# Side-chain swaps in a nanobody against FlgB

The target was FlgB from Rhodanobacteraceae, a rod protein of the flagellar basal body.

Target sequence: MDITTEAVRVGLGMAQAQAWAASANIAGVDVPGAKVYRTDFSEALNALDAASRDVAGAGKALSGMSYERITDGIEKDPSRSADQVRLDDQVAQLNIANTTYRTLINGLSRHYALMQLAIKGE

Starting nanobody: EVQLVESGGGVVQPGGSLRLSCVASRIVSSTDPRAWYRQTPGNQRDWLATIFDGGNAMYADSVKGRFTVSRDNAKNTVYLQMNSLRPEDTALYYCRDIVDKYWGQGTLVTVSS

Here is the predicted structure of the unmutated complex.
């Protein structure tokens, strides 16, 4: 699998996890005792940064960033209660995550189409 | 208090189907993302699938197309439908809550003739 496809896969995972966390926070904004969620994508971002710099071993780092490891970044936010959640921030995060997801899906589809044309001699 | 309980494991012939259930206690949020793993002797647990509260799911390549994960949030339950089972699917199957990092105790699936 080429490094572009792996990077998009990691980005899709992060976008999906972020959309979930934002959506969960929005749903809990008026619910007493609701959990507040955050995301920590440090490992995934480090792998993507290594790939963007064409560092040796970047392909293995990306391949090792499974969907499971990406979603392990979803956690409770112990620093906030539900009444401290800013709805406008969460809606913005949800919109960014959804737009990112759609953009990556479309980009992956175009990438595969170009690869198949090259393989078939088109 | 036990947080997650898997059930539905058993013995099945190759090509058969089995449906696993994972019931979570009320202290586990019914909207948390849930995942299924499996483990064979001498190996670490392998991730199989993760499902979000809206029903969107991601699968490991080894089970894609054969396994389907679903959930019933009202029952705080997630399911793993396993079709076209193979002997290499023989394992102890675990449920996990992603946010609180809880594990169930596992349910054994044996695929053999």
């Amino acid at each position: 699998m080429d490094i572009t496809t792996e990077a998009v896969r990691v980005g899709l995972g992060m976008a999906q996890a972020q959309a979930w966390a934002a959506s969960a926070n929005i749903a809990g904004v008026d619910v007493p005792g609701a959990k507040v969620y955050r995301t920590d994508f440090s490992e995934a971002l480090n792998a993507l940064d290594a790939a963007s710099r064409d560092v040796a071993g970047a392909g293995k780092a990306l391949s090792g960033m499974s969907y499971e490891r990406i979603t392990d970044g979803i956690e409770k936010d112990p620093s906030r209660s539900a009444d401290q959640v800013r709805l406008d921030d969460q809606v913005a995060q949800l919109n960014i995550a959804n737009t990112t997801y759609r953009t990556l899906i479309n980009g992956l589809s175009r990438h595969y189409a170009l690869m198949q044309l090259a393989i078939k001699g088109e | 208090e036990v947080q997650l309980v898997e059930s539905g494991g058993g013995v099945v012939q190759p090509g058969g189907s089995l449906r696993l259930s994972c019931v979570a206690s009320r202290i586990v949020s019914s909207t948390d993302p849930r995942a299924w793993y499996r483990q064979t002797p001498g190996n670490q647990r392998d991730w199989l699938a993760t499902i979000f509260d809206g029903g969107n799911a991601m699968y490991a390549d080894s089970v894609k197309g054969r396994f389907t994960v679903s959930r019933d949030n009202a029952k705080n339950t997630v399911y793993l439908q396993m079709n076209s089972l193979r002997p290499e699917d023989t394992a102890l199957y675990y449920c996990r809550d992603i946010v609180d990092k809880y594990w169930g105790q596992g349910t054994l699936v044996t695929v053999s003739s």

The site combined a helical surface (including Gln16, Ala17, Trp20, Tyr67, Glu68, Thr71 and Asp72) with strand residues Tyr37, Ile74 and Lys76 and the loop residue Lys35. Both chains are numbered sequentially, without an antibody numbering scheme.

All structures and effects on binding described here were computed, not measured. Each mutant was built on and compared with the template, meaning the best design up to that point.

## K101R

If tested, K101R should come out ahead of the template. The binder's Lys101, in CDR3, had formed a salt bridge with target Asp72 and a hydrogen bond to its backbone. Arginine kept both and also reached the backbone of target Ile74, although binder Phe52 lost contact with that residue. The broader, donor-rich guanidinium group may explain the gain. This mutant became the template.

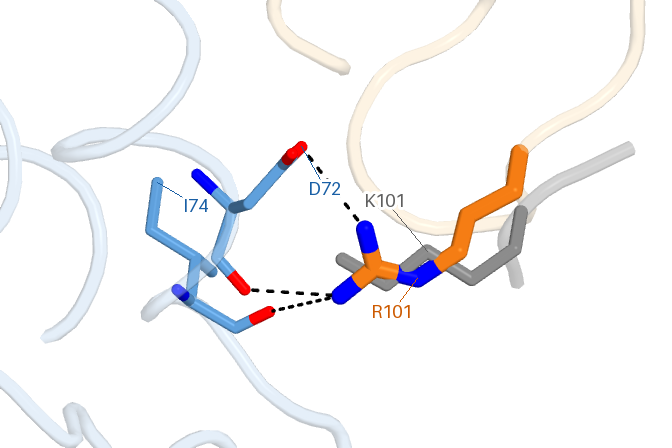
K101R beside target Asp72 and Ile74, with the old side chain gray, the new one orange and target residues blue. The close-ups each come from a single predicted structure, whose polar contacts are dashed; the description keeps to bonds found in a majority of the models.

## I98L

According to the prediction, I98L made the binder far worse at holding the target. Ile98 in CDR3 had rested against target Thr71, and with leucine no reliable complex emerged. The two side chains are isomers, so the position of the branch probably mattered.

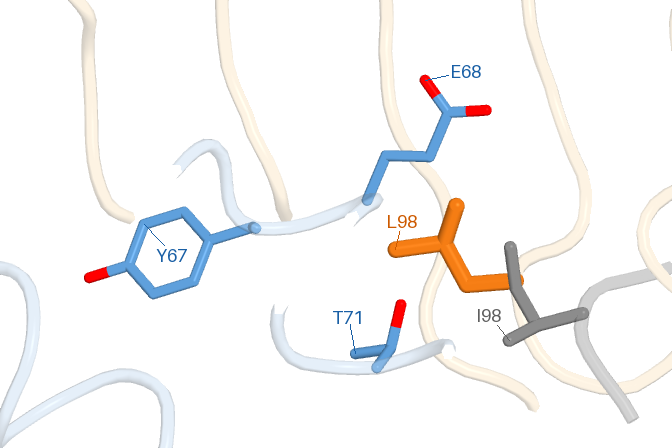
I98L with target Tyr67, Glu68 and Thr71.

## T31L

Predicted binding after T31L remained comparable. Both the old and new CDR1 residues hydrogen-bonded to target Trp20 through their backbone, an interaction that needs no particular side chain. The template kept threonine.

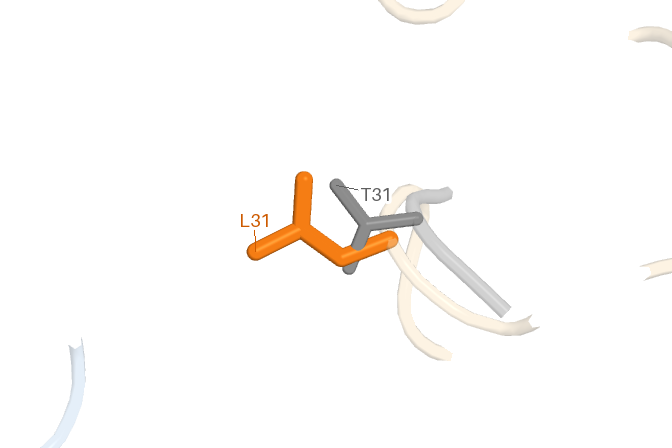
T31L, with no target residue near enough to be drawn.

## P33V and R96K

The mutant carrying P33V and R96K was expected to fall far behind the template. In CDR1, Pro33 had lain against target Trp20, while Arg96 in CDR3 had formed salt bridges with target Glu68 and Asp72. The mutant had no dependable placement. Valine lacks proline's ring and lysine has less reach than arginine, so either swap could have been responsible.

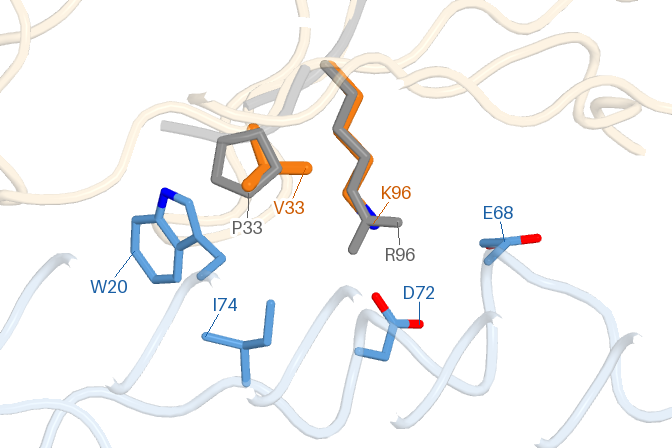
P33V and R96K laid onto the template's pose, with target Trp20, Glu68, Asp72 and Ile74.

## D100Y

D100Y left the modelled binder much less able to hold FlgB. Asp100 in CDR3 had paired with target Lys76, and the tyrosine mutant could not be placed with certainty. A bulky, neutral ring was presumably a poor substitute for a carboxylate facing lysine.

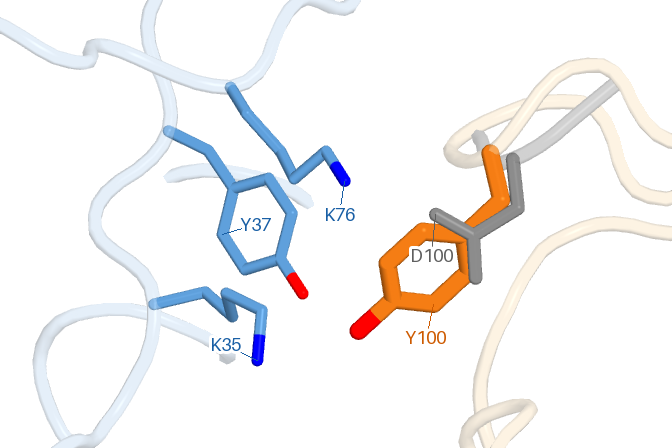
D100Y with target Lys35, Tyr37 and Lys76.

## I98F

Computed binding deteriorated sharply after I98F. Phenylalanine replaced the CDR3 isoleucine touching target Thr71, and no convincing complex resulted. Like leucine, it is hydrophobic but lacks a branch next to the backbone, which again suggested a requirement for shape.

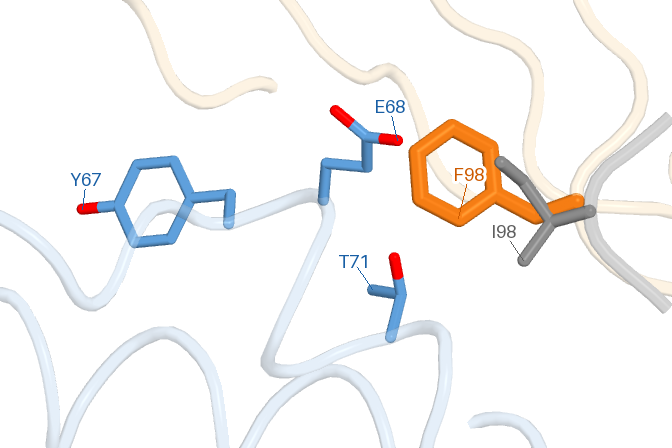
I98F with target Tyr67, Glu68 and Thr71.

## F52L

In a test, F52L should finish far behind the template. Phe52 in CDR2 had sat among target Gln16, Ala17, Trp20, Tyr67 and Thr71. Leucine gave no trustworthy binding arrangement, probably because it could not cover this patch as a flat aromatic ring did.

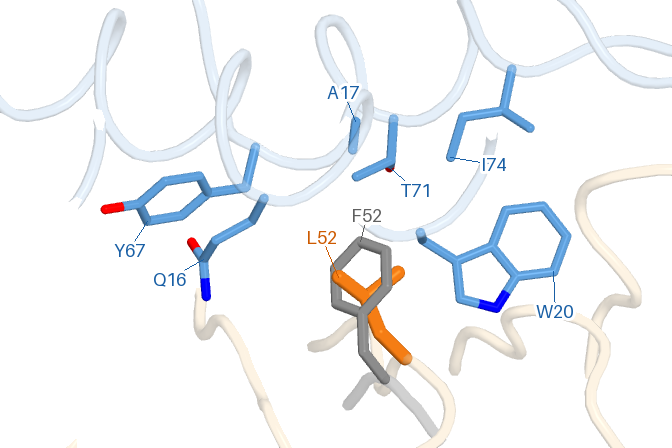
F52L with target Gln16, Ala17, Trp20, Tyr67, Thr71 and Ile74.

## D53R

The prediction had D53R greatly weakening the binder's hold. Asp53 in CDR2 had only grazed target Trp20, yet the arginine mutant found no settled position. So faint a contact did not explain the loss, though a long, positive side chain may have been unwelcome there.

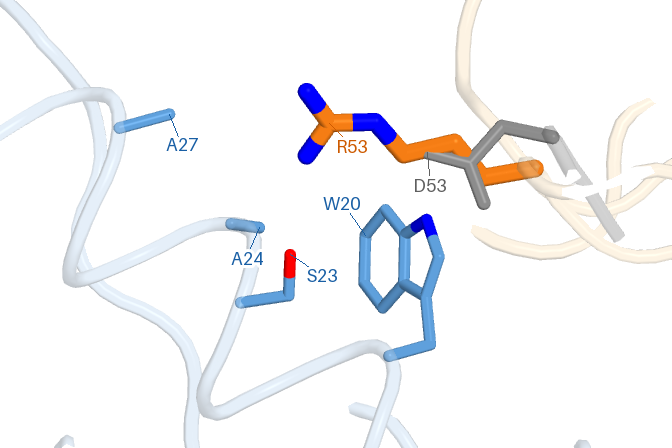
D53R laid onto the template's pose, with target Trp20, Ser23, Ala24 and Ala27.

## P33Y and I98F

After P33Y and I98F, predicted binding fell steeply. Large rings replaced the binder's Pro33, against target Trp20, and Ile98, against target Thr71, leaving the complex uncertain. I98F alone had already done this, so the effect of tyrosine could not be judged.

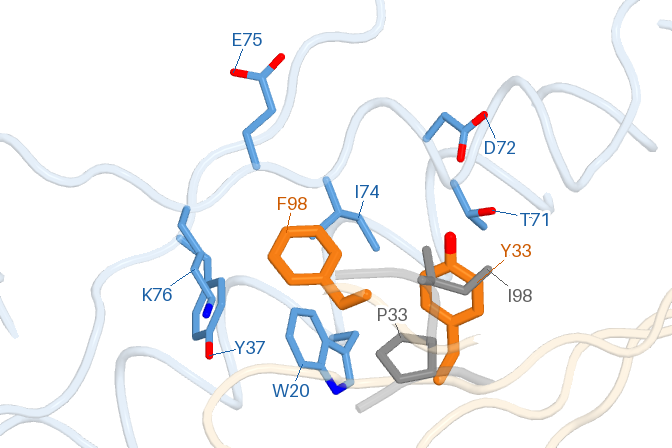
P33Y and I98F laid onto the template's pose, with target residues including Trp20, Tyr37, Thr71 and Ile74.

## F52T

F52T was expected to trail the template by a wide margin. The binder lost the ring lying against target Trp20, Tyr67 and their neighbours, and no credible complex remained. Threonine, smaller and more polar than leucine, probably left much of that patch uncovered.

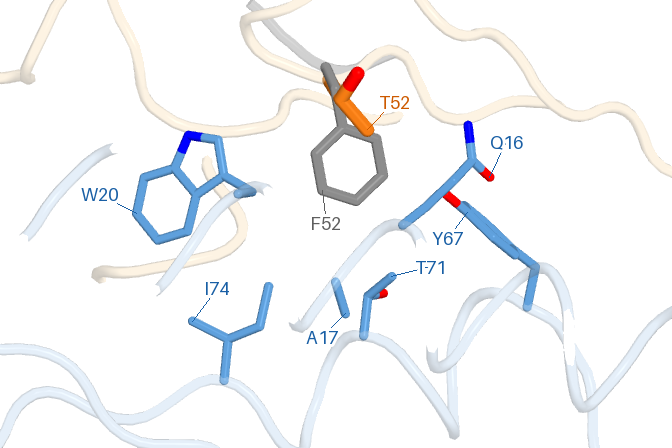
F52T laid onto the template's pose, with target Gln16, Ala17, Trp20, Tyr67, Thr71 and Ile74.

## V99M

By the prediction, V99M made the binder worse at holding the target. Val99 in CDR3 had nestled against target Trp20, Tyr37 and Lys76. Methionine kept the aromatic contacts but traded Lys76 for Ile74, and binder Arg101 lost its hydrogen bond to the Ile74 backbone. The longer side chain may have disturbed the loop's fit.

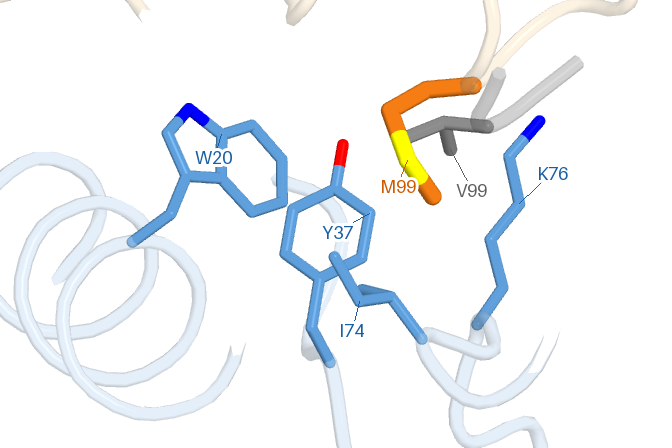
V99M with target Trp20, Tyr37, Ile74 and Lys76.

## R96S and D100E

Modelled binding deteriorated severely after R96S and D100E, with no reliable placement on the target. Serine could not reproduce the salt bridges from binder Arg96 to target Glu68 and Asp72, whereas glutamate retained the charge facing target Lys76. R96S was thus the likelier cause, but it was not tried alone.

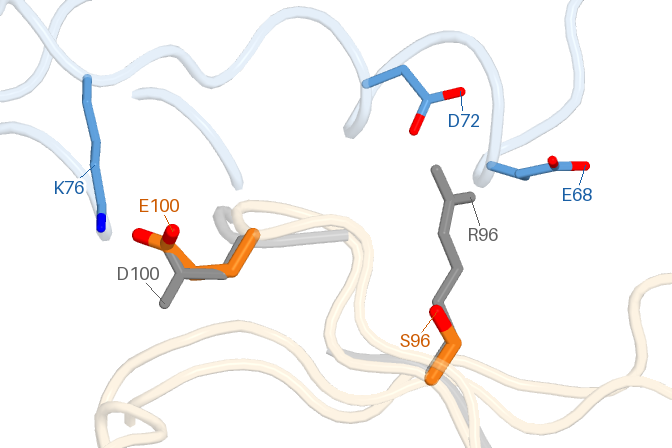
R96S and D100E laid onto the template's pose, with target Glu68, Asp72 and Lys76.

## V99L and R101D

If tested together, V99L and R101D should come out far behind the template. One enlarged the CDR3 side chain against target Trp20, Tyr37 and Lys76. The other reversed the charge of the residue bonded to target Asp72 and Ile74. No dependable complex emerged, and this mutant alone could not separate their effects.

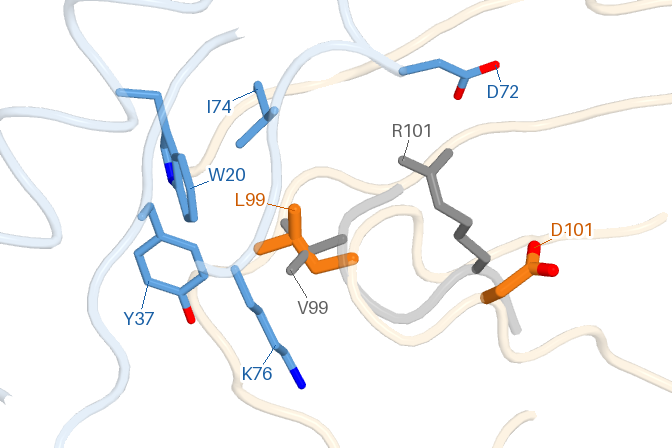
V99L and R101D with target Trp20, Tyr37, Asp72, Ile74 and Lys76.

## P33V

On its own, P33V was predicted to make the binder far worse at holding FlgB, and its position on the target became uncertain. Proline's ring may both fit against target Trp20 and stiffen CDR1. This swap was enough to account for the earlier P33V and R96K result, leaving the effect of R96K unknown.

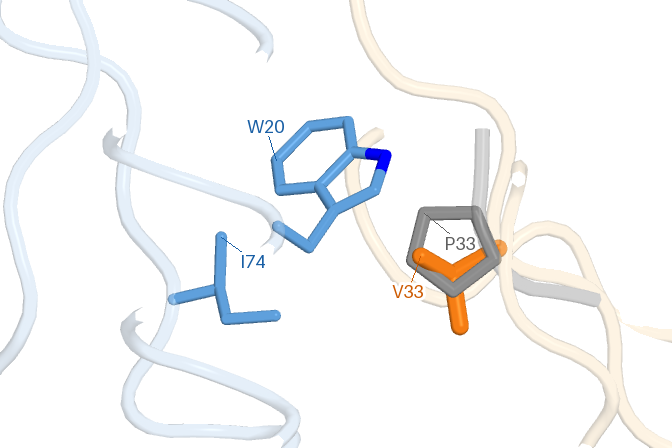
P33V laid onto the template's pose, with target Trp20 and Ile74.

## R101D

Predicted binding improved after R101D. Arginine's bonds to target Asp72 and Ile74 vanished, and aspartate made no lasting target contact. Elsewhere, binder Asn56 gained a hydrogen bond to target Gln16, binder Met58 settled against Gln16 too, and binder Val99 reached target Ile74, while binder Ile98 left target Thr71.

The gain may have come from this resettling, since the contacts at position 101 did not explain it. The result also pointed to V99L as the damaging swap in the earlier pair. This mutant became the template.

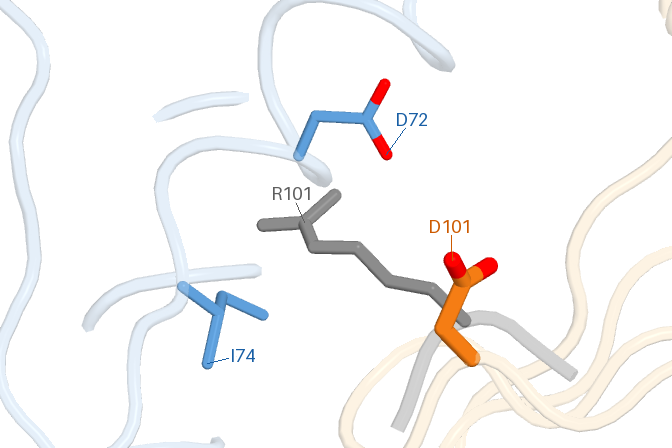
R101D with target Asp72 and Ile74.

## F52Y and D53K

The pair F52Y and D53K was expected to place far behind the template. In CDR2, tyrosine preserved the ring's contacts with target Gln16, Ala17 and Trp20, and hydrogen-bonded to Thr71 where phenylalanine had simply touched it. Lysine only brushed target Trp20 and Ser23, and binder Val99 lost target Ile74. These modest changes hardly explained the drop, although D53R had also fared badly with a positive charge at position 53.

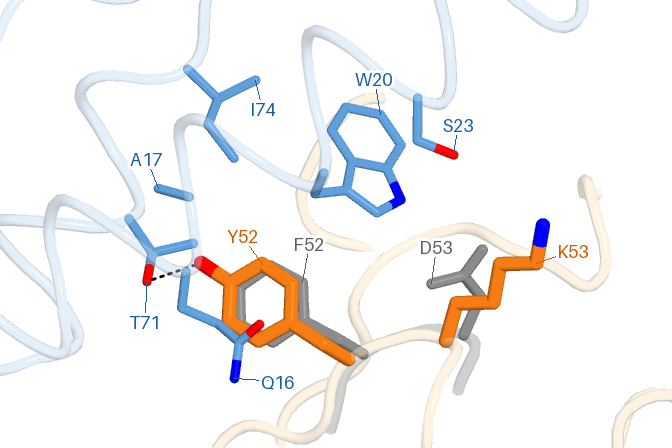
F52Y and D53K with target Gln16, Ala17, Trp20, Ser23, Thr71 and Ile74.

## M58F and D100E

According to the prediction, M58F and D100E made the binder better at holding the target. In CDR2, Phe58 lay against target Gln16 and Tyr67, as methionine had. In CDR3, Glu100 kept the salt bridges that aspartate made with target Lys35 and Lys76 in this template. A broader ring or a longer acid might have fitted the same partners better, but neither swap was isolated. Both entered the template.

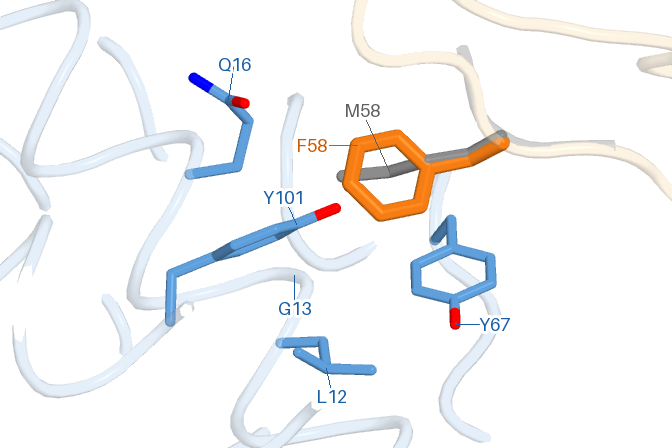
M58F with target Leu12, Gly13, Gln16, Tyr67 and Tyr101.

## F52Y

Computed binding after F52Y remained comparable. The binder's ring stayed against target Gln16, Ala17 and Trp20, exchanging close contact with Thr71 and Ile74 for a hydrogen bond to Thr71. Binder Ile98 also regained target Thr71. This apparently even trade cast suspicion on D53K in the earlier pair, although the template had since changed. Phenylalanine was retained.

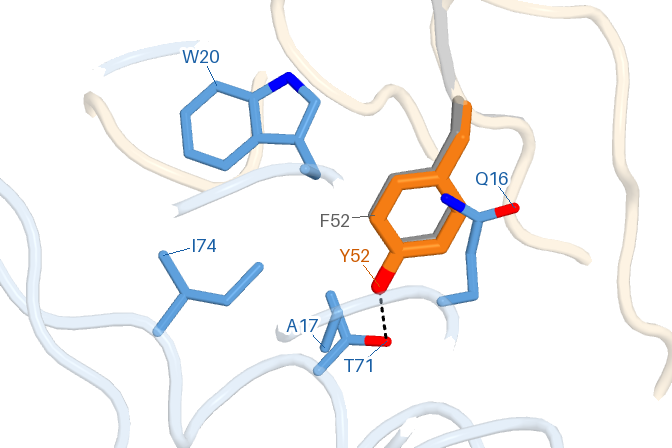
F52Y with target Gln16, Ala17, Trp20, Thr71 and Ile74.

## The best design

The best design carried M58F, D100E and K101D, the last reached by way of arginine. It was predicted to bind far better than the starting nanobody, with a confidently modelled interface.

Final nanobody: EVQLVESGGGVVQPGGSLRLSCVASRIVSSTDPRAWYRQTPGNQRDWLATIFDGGNAFYADSVKGRFTVSRDNAKNTVYLQMNSLRPEDTALYYCRDIVEDYWGQGTLVTVSS

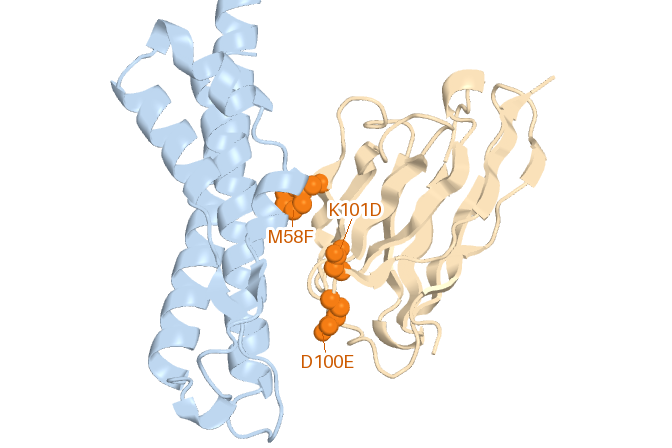
The final complex, with the target pale blue, the binder pale orange and side chains that differ from the start as orange spheres.

## What FlgB wants from a binder

The predictions favored close-fitting side chains around target Trp20: proline at binder position 33, an aromatic ring at 52 and compact valine at 99. On the neighbouring helical surface, binder Phe58 met target Gln16 and Tyr67, and binder Asn56 hydrogen-bonded to Gln16. The binder's framework residues Tyr37 and Trp47, never varied, lay against target Glu68, with Trp47 also touching Tyr67.

The favored designs kept an acid at binder position 100, facing target Lys35 and Lys76, and arginine at 96, facing target Asp72, though Arg96 was never changed alone. Position 101 did best as aspartate, without a steady contact, and position 31 tolerated leucine while bonding through its backbone.

The predictions argued against valine at binder position 33, smaller nonaromatic residues at 52, positive charge at 53, leucine or phenylalanine in place of Ile98, longer side chains at 99 and tyrosine at 100.